Biochemist: The target is an Asp23/Gls24 family envelope stress response protein from Eubacteriales: MGGSKMSATIQNEMGKIVYSDDYIATIVGCAATECYGVVGMAVAKASDGLWNAIKKENLKKGVRISVDESHRLKIDLNVVVEYGISIYAAASSIIETIRYKVESATGLSVKEVNIIVSGIRVQD

The starting minibinder is: PSEELRRLIRQLFDDPKDQQIIIRMAENVLDQLKGEDRAYALSRMLNAKTAKDMIRTIEEIMERFGVIAIVKITN

In silico complex, binder last:
Amino acid sequence: MGGSKMSATIQNEMGKIVYSDDYIATIVGCAATECYGVVGMAVAKASDGLWNAIKKENLKKGVRISVDESHRLKIDLNVVVEYGISIYAAASSIIETIRYKVESATGLSVKEVNIIVSGIRVQD
Amino acid sequence: PSEELRRLIRQLFDDPKDQQIIIRMAENVLDQLKGEDRAYALSRMLNAKTAKDMIRTIEEIMERFGVIAIVKITN
């Protein structure tokens, strides 16, 4: 166990709730795949060579969560989008959906959501 | 990245915001390549005739050279 990692935490009248990165990442991954124009999540590492759609049971692998001192979230996700739609509009819609779903599920504040477009699928 | 490539992408894609994303994608892929590999990739992109050709070319280059485009969009 190397260094410390800040956990997403909310404190209220009922007490303290700690959210794992895996839990938040799962919410994010599921929400993203439900957005119009998203073909799937992608592998975040270039060391594997090619991007591949992540299977549904592993959607969190395309998501990275960071937490600041104020317990605000920075969310990065890798997606493959469908050609033929506005990529910018799709990314904006994904950002809004993820912010809403994460904040609604957890009560945490989302500072920023970054969409990393790792591929564009063109149908034959 | 050449101004020729940016001009071509602006001609092939209608939405200015999509143009910027595709330009950044193409440039990011090219920046991961060096020497003859970069020259080959750039030549292939400049020969694209349609938006679909451009996208397929970028993906074929990523597959051929084992690179992944990194284009970050923030709101």
């Amino acid at each position: 166990m190397g260094g410390s990692k800040m956990s997403a935490t909310i404190q209220n009248e009922m007490g303290k709730i700690v959210y794992s990165d895996d839990y938040i990442a799962t919410i994010v991954g599921c929400a993203a795949t439900e957005c119009y124009g998203v073909v799937g999540m992608a592998v975040a590492k270039a060391s594997d060579g090619l991007w591949n759609a992540i299977k549904k049971e592993n959607l969190k692998k395309g998501v990275r969560i960071s937490v600041d001192e104020s317990h605000r979230l920075k969310i990065d996700l890798n997606v493959v989008v469908e050609y033929g739609i506005s990529i910018y509009a799709a990314a904006s819609s994904i950002i809004e959906t993820i912010r809403y779903k994460v904040e609604s599920a957890t009560g945490l504040s989302v500072k920023e959501v970054n969409i990393i477009v790792s591929g564009i699928r063109v149908q034959d | 990245p050449s101004e020729e490539l940016r001009r071509l992408i602006r001609q092939l894609f209608d939405d200015p915001k999509d143009q910027q994303i595709i330009i950044r994608m193409a440039e990011n892929v090219l920046d991961q390549l060096k020497g003859e590999d970069r020259a080959y990739a750039l030549s292939r992109m400049l020969n694209a005739k349609t938006a679909k050709d451009m996208i397929r070319t970028i993906e074929e280059i990523m597959e051929r050279f084992g690179v992944i485009a990194i284009v970050k969009i923030t709101n």

Structural biologist: Every structure here, and every gain, loss or tie, is a computational estimate rather than a measurement.

Biochemist: What does p.Lys17Ala do in the binder's helix 2?

Structural biologist: It ranks about the same. Alanine still rests against target Tyr88, so lysine's length and charge seem dispensable. The starting design remains our template, the best so far, on which each variant is built.

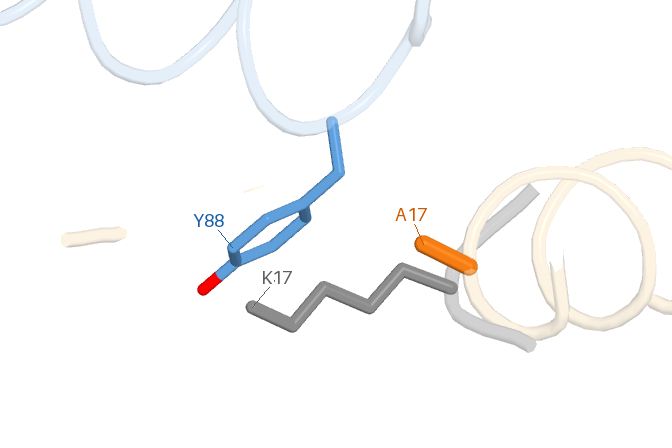
The p.Lys17Ala swap, with the old side chain gray, the new orange and target Tyr88 blue. In every panel, a dashed line is a polar contact in that particular model; only those that persist from model to model count as bonds in the text.

Biochemist: And p.Lys72Ile, in the binder's strand?

Structural biologist: Computed binding holds level. Isoleucine keeps the contact with target Asn114 and removes a positive charge near target Lys74, suggesting that repulsion costs little.

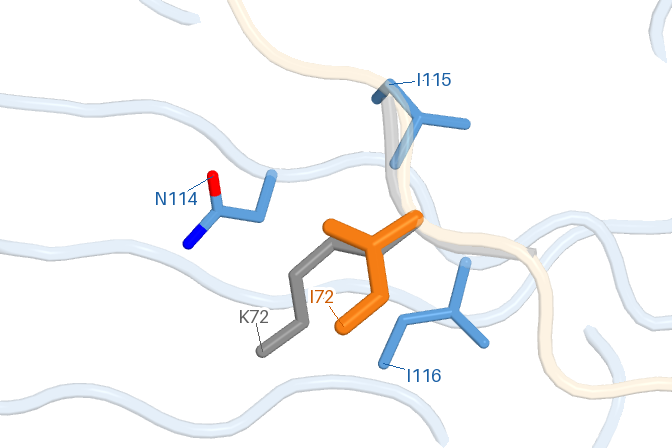
The p.Lys72Ile swap beside target Asn114, Ile115 and Ile116.

Biochemist: What about p.Met25Asn/p.Ile55Val/p.Lys72Met?

Structural biologist: That ranks worse, with no reliable placement of the binder. In the template, Met25 meets target Ile120, and Ile55 meets target Tyr83, Ile120 and Val122. Smaller or more polar side chains may weaken that hydrophobic patch, but no swap is isolated.

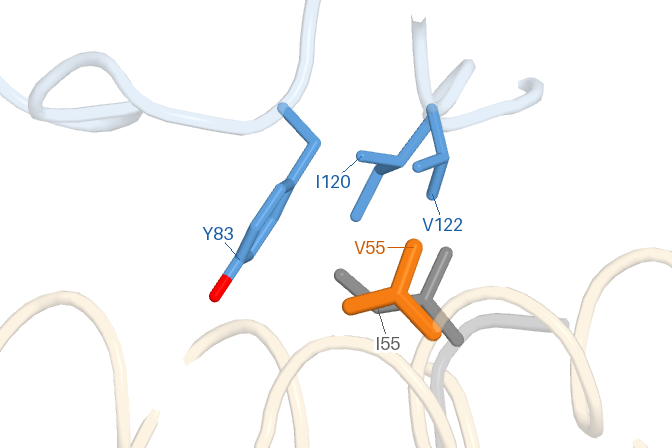
The p.Ile55Val swap among target Tyr83, Ile120 and Val122.

Biochemist: How does p.Glu59Leu/p.Met62Ser/p.Ile73Glu fare?

Structural biologist: Computed binding goes down sharply, and the pose is uncertain. Leucine cannot reproduce Glu59's hydrogen bond to the target's Ile120 backbone, and glutamate puts a charge where Ile73 lay against target Tyr88 and Ala91. Either could hurt.

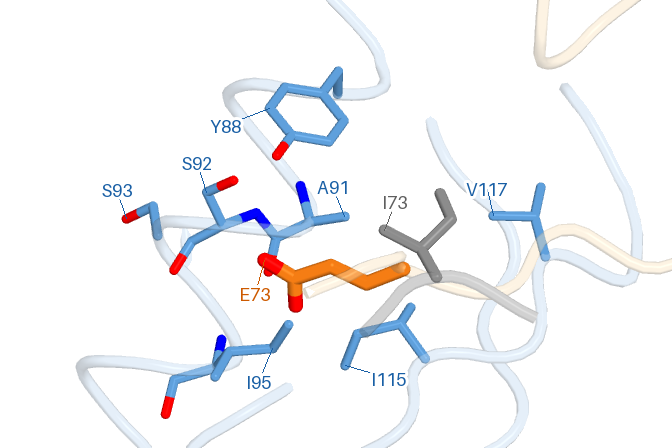
The p.Ile73Glu swap, laid onto the template's pose, near target Tyr88, Ala91 and Ile115.

Biochemist: And p.Asp18Gln/p.Ile21Val/p.Ile22Thr, all in helix 2?

Structural biologist: It ranks worse, without a trustworthy pose. The template's Asp18 hydrogen-bonds to the backbone of target Ile87, while its Ile21 covers target Ile87 and Tyr88. Disturbing both plausibly loosens this anchor.

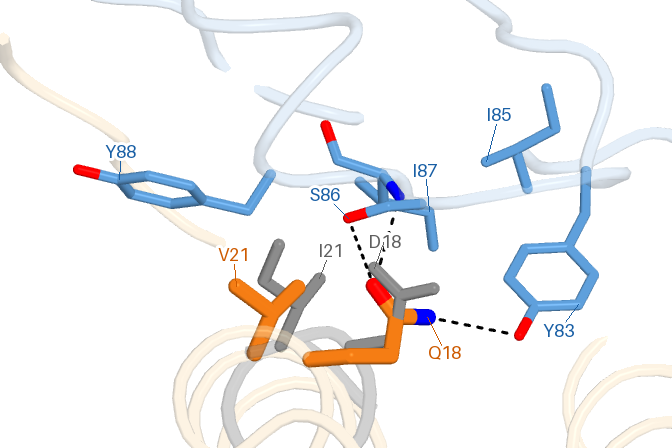
The p.Asp18Gln/p.Ile21Val swaps near target Ser86, Ile87 and Tyr88.

Biochemist: What happens with p.Glu63Pro/p.Val67Ile/p.Val71Pro?

Structural biologist: Computed binding goes down, and the new contacts are unclear. Binder Val71 pairs backbone to backbone with target Val117. Proline lacks an amide hydrogen, so it may spoil that pairing and, at 63, unsettle helix 4.

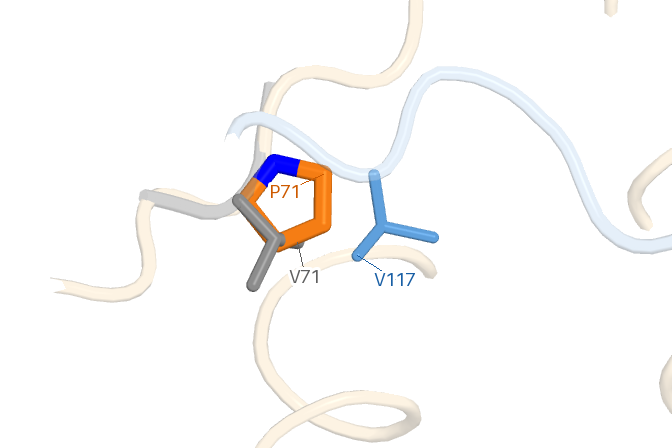
The p.Val71Pro swap opposite target Val117.

Biochemist: And p.Phe13Arg/p.Lys52Ala/p.Glu59Asp?

Structural biologist: The ranking is essentially unchanged. Arg13 gains a hydrogen bond to target Tyr83, while Ala52 loses contact with that ring. Asp59 trades the bond to target Ile120 for a salt bridge with target Arg121. Gains and losses may cancel.

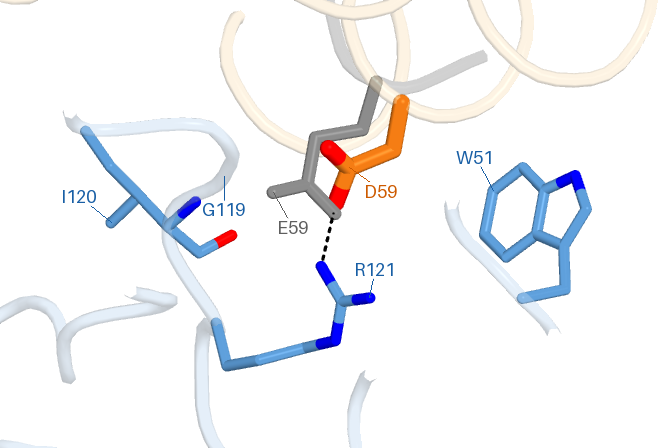
The p.Glu59Asp swap near target Ile120 and Arg121.

Biochemist: What does p.Met62Lys do in helix 4?

Structural biologist: Computed binding goes up sharply. Methionine only grazes target Leu50 and Ser118, whereas lysine hydrogen-bonds to the Ser118 backbone. A long side chain ending in a donor apparently suits that carbonyl. Binder Ile70 also settles against target Ile116 and Ser118, although some packing elsewhere is lost. This becomes the template.

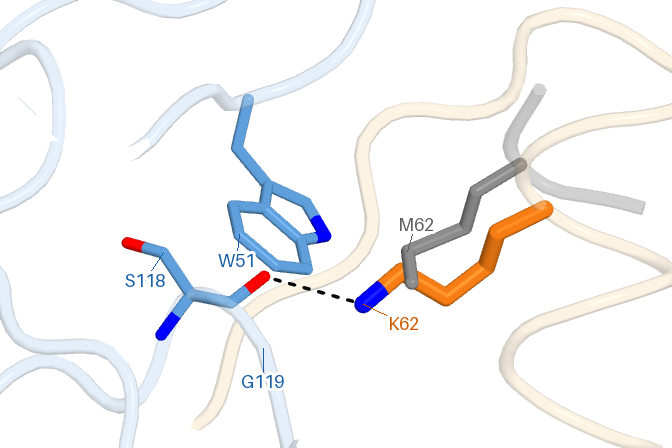
The p.Met62Lys swap near target Trp51, Ser118 and Gly119.

Biochemist: How about p.Asn28Gln/p.Ala51Ser/p.Ile70Gly?

Structural biologist: It ranks better, and all three swaps join the template. Serine's hydroxyl in helix 4 hydrogen-bonds to target Tyr83, which alanine hardly reached. Gly70, in a loop, gives up most of isoleucine's packing, and Gln28 makes no lasting contact. The new bond or a more flexible loop could help; their effects aren't separated.

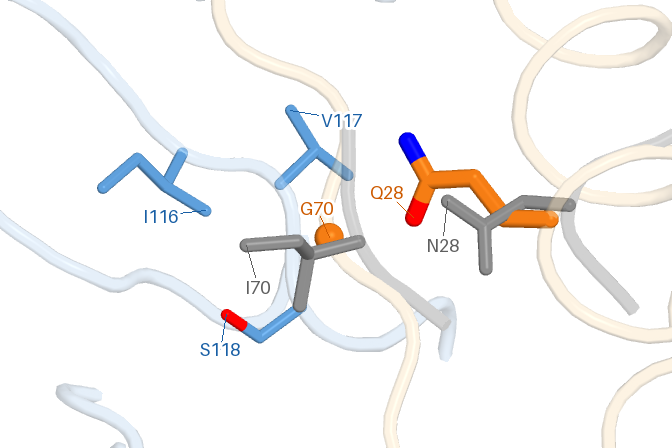
The p.Asn28Gln/p.Ile70Gly swaps, with target Ile116, Val117 and Ser118.

Biochemist: And p.Thr74Ser, in the binder's tail?

Structural biologist: It ties with the template. Both residues hydrogen-bond to target Asn114, so threonine's methyl group appears unnecessary.

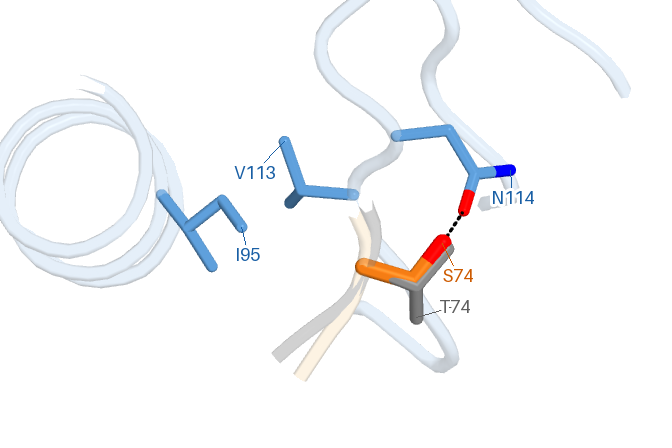
The p.Thr74Ser swap near target Val113 and Asn114.

Biochemist: What comes of p.Glu59Asp/p.Val67Tyr/p.Ala69Val?

Structural biologist: It ranks far worse. The shorter Asp59 loses the backbone bond to target Ile120, this time without a replacement salt bridge, and binder Asp18 and Ile21 lose contacts with target Tyr88. The loop swaps add no firm contact. Since Asp59 appeared in an earlier tie, its effect may depend on context, or the loop swaps may be responsible.

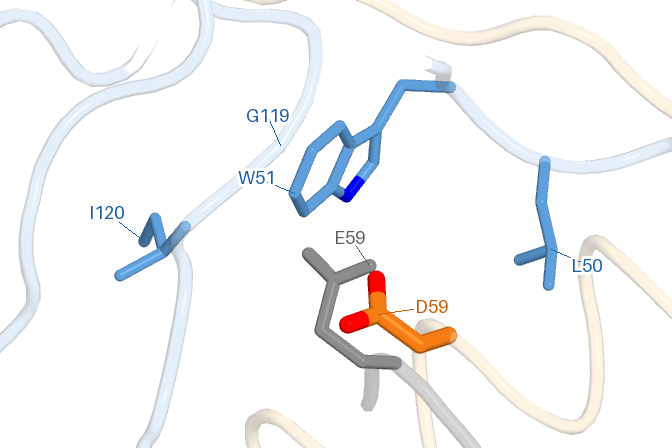
The p.Glu59Asp swap near target Gly119 and Ile120.

Biochemist: What about p.Ile55Val alone?

Structural biologist: Computed binding stays about level. Valine still reaches target Tyr83, Ile120 and Val122. That points to the other swaps, perhaps p.Met25Asn, in the earlier triple, although the template has since changed.

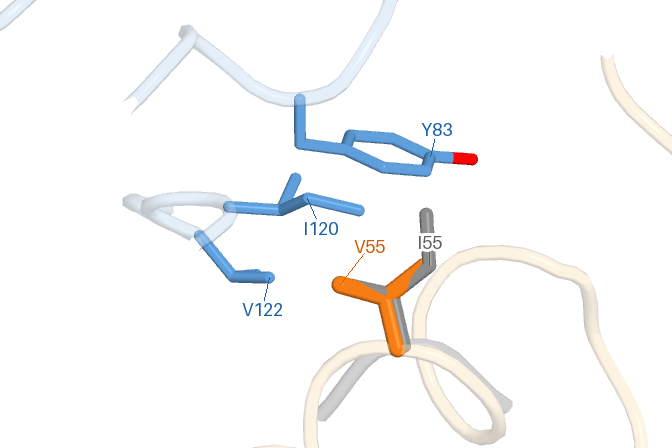
The p.Ile55Val swap against target Tyr83, Ile120 and Val122.

Biochemist: And p.Arg56Asn/p.Lys72Arg/p.Asn75Asp?

Structural biologist: Computed binding goes down. Neutral Asn56 loses arginine's salt bridge to target Asp124, while Arg72 and Asp75 form new ones with target Asp76 and Arg99, respectively. The original bridge may be worth more, but the contacts don't settle it.

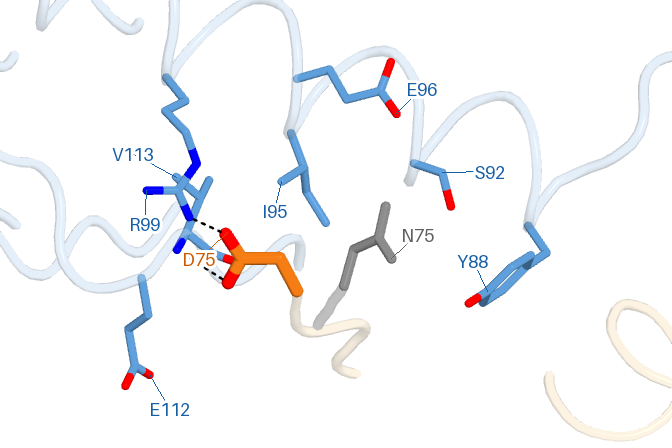
The p.Asn75Asp swap near target Ile95, Arg99 and Val113.

Biochemist: How does p.Glu63Val do in helix 4?

Structural biologist: There is no real change in rank. Glutamate's contact with target Leu50 disappears, so it probably contributes little.

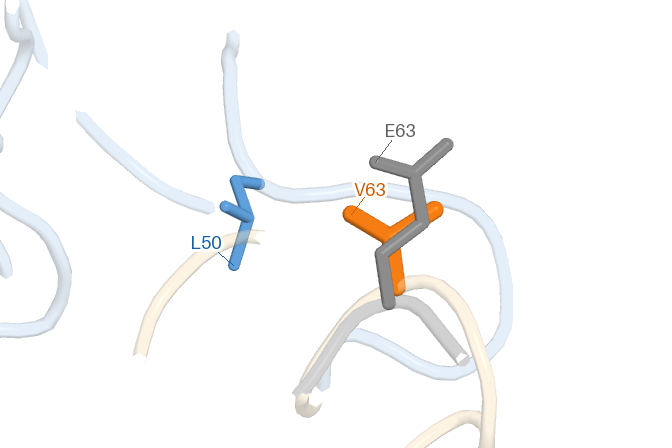
The p.Glu63Val swap with target Leu50.

Biochemist: And p.Glu59Gln/p.Gly66Asn/p.Lys72Asn?

Structural biologist: This variant ranks worse. Gln59 keeps the bond to target Ile120, Asn72 still meets target Asn114, and Asn66 only skims target Ala46, so the local contacts explain little. Farther away, binder Asp18 loses its hold on target Ser86 and Tyr88, which may matter.

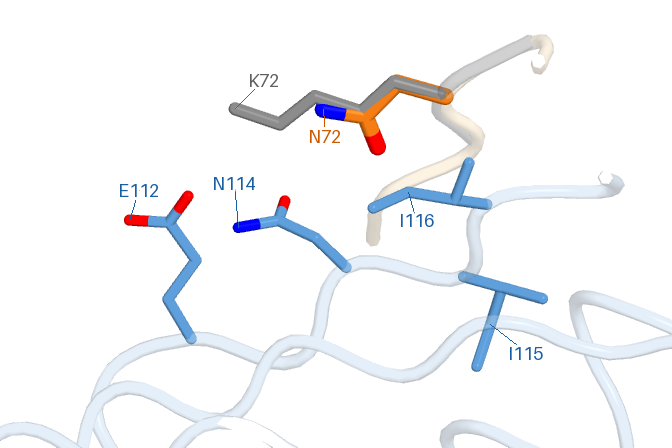
The p.Lys72Asn swap near target Asn114 and Ile116.

Biochemist: What about p.Ile68Val, in the loop before the strand?

Structural biologist: Computed binding is much the same. The shorter valine only brushes target Ala46, where isoleucine sat snugly, so that contact looks optional.

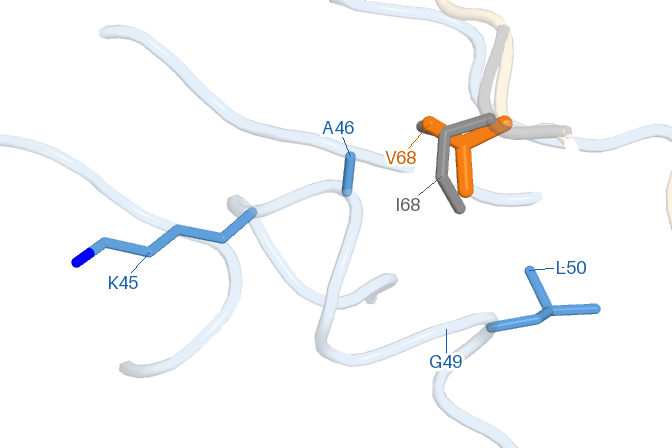
The p.Ile68Val swap near target Lys45 and Ala46.

Biochemist: And p.Asp18Pro/p.Ser51Thr/p.Lys52Arg?

Structural biologist: It ranks worse. Pro18 loses aspartate's bonds to the backbone of target Ile87 and Tyr88, and Thr51 loses the bond to target Tyr83. Arg52 leaves that ring and bonds to the backbone of target Gln123, apparently too little compensation.

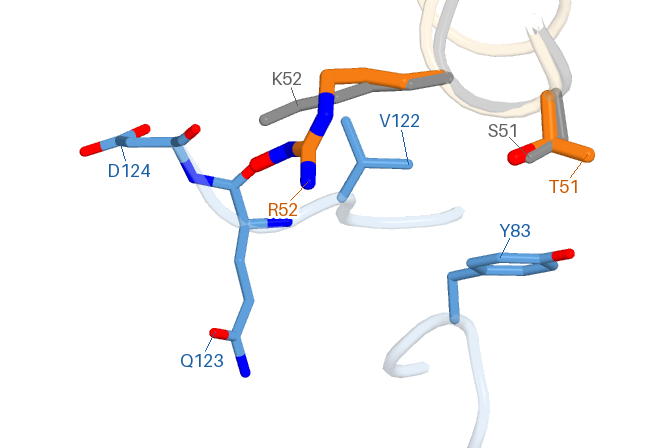
The p.Ser51Thr/p.Lys52Arg swaps near target Tyr83 and Gln123, with the old binder laid onto the new pose.

Biochemist: What does p.Asp18Gln/p.Val71Leu/p.Ile73Val give?

Structural biologist: Computed binding goes down steeply. The strand pairing survives, and Val73 still meets target Tyr88 and Ala91. Gln18 bonds to the target backbone at Ile85 and Ile87 instead of Ile87 and Tyr88. Losing aspartate's charge or isoleucine's bulk might matter, but such modest shifts don't explain the size of the drop.

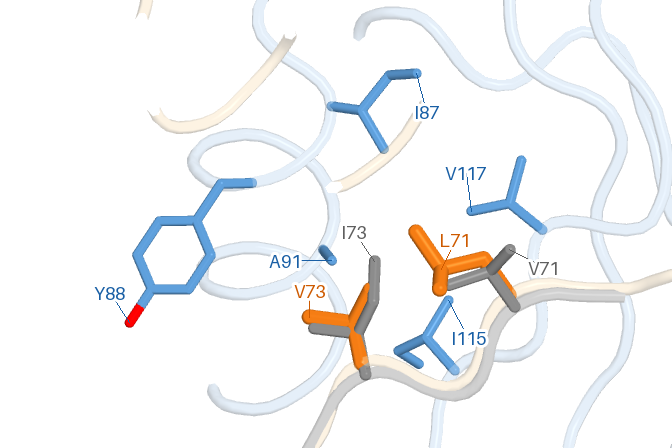
The p.Val71Leu/p.Ile73Val swaps near target Tyr88, Ala91, Ile115 and Val117.

Biochemist: And p.Lys52Glu/p.Val71Ile/p.Ile73Asn?

Structural biologist: That ranks far worse. The strand stays paired, and Glu52 adds a backbone hydrogen bond to target Tyr83. However, polar Asn73 now lies against target Tyr88 and Ala91, where burying an amide is probably costly. The other swaps could share the blame.

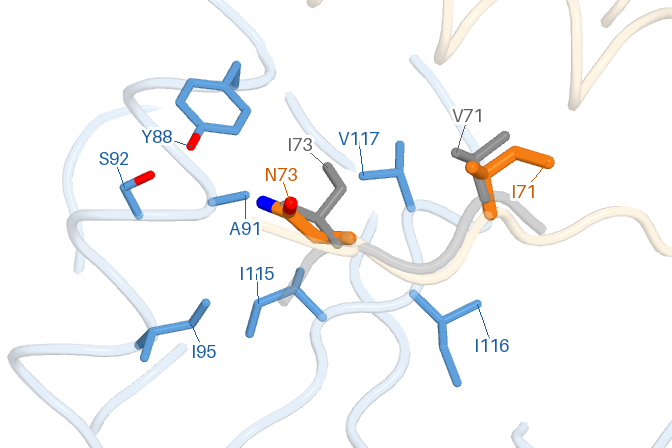
The p.Val71Ile/p.Ile73Asn swaps near target Tyr88, Ala91, Ile115 and Val117.

Biochemist: Which design is best overall?

Structural biologist: The template carrying p.Asn28Gln/p.Ala51Ser/p.Met62Lys/p.Ile70Gly ranks far better than the start, and its interface is confidently predicted: PSEELRRLIRQLFDDPKDQQIIIRMAEQVLDQLKGEDRAYALSRMLNAKTSKDMIRTIEEIKERFGVIAGVKITN

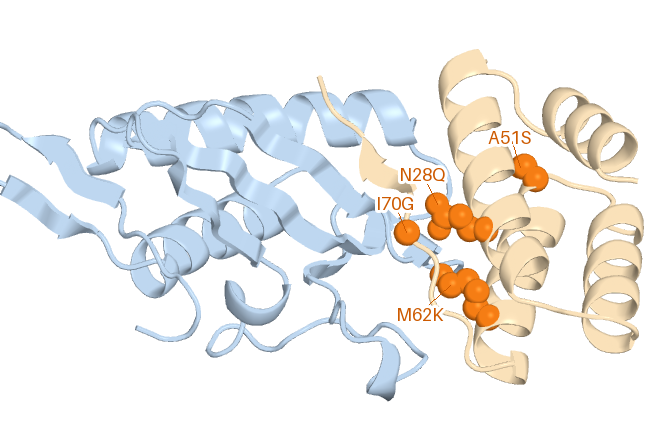
The final complex, with the target pale blue, the binder pale orange and side chains changed from the start as orange spheres.

Biochemist: So what does this target want from a binder?

Structural biologist: The predictions favor a binder strand pairing with target Val117 and Ile115 through Val71 and Ile73, with a sizeable hydrophobic side chain at 73. In helix 2, they favor a short acceptor, Asp18, facing the backbone of target Ile87 and Tyr88, alongside nonpolar Ile21 and Met25. Every variant altering 18, 71 or 73 ranks worse, though always with accompanying swaps.

In helix 4, the clearest preference is Lys62, donating a hydrogen bond to the backbone of target Ser118. Less certainly, the predictions favor Ser51's small hydroxyl for target Tyr83, Arg56's positive charge for target Asp124, and Glu59's reach to target Ile120. Either isoleucine or valine fills the hydrophobic site at 55.

Binder positions 17, 63, 68, 72 and 74 tolerate the single swaps tried. The predictions argue against proline in the strand or contacting helices, polar residues at 73, and giving up established contacts merely to add salt bridges elsewhere.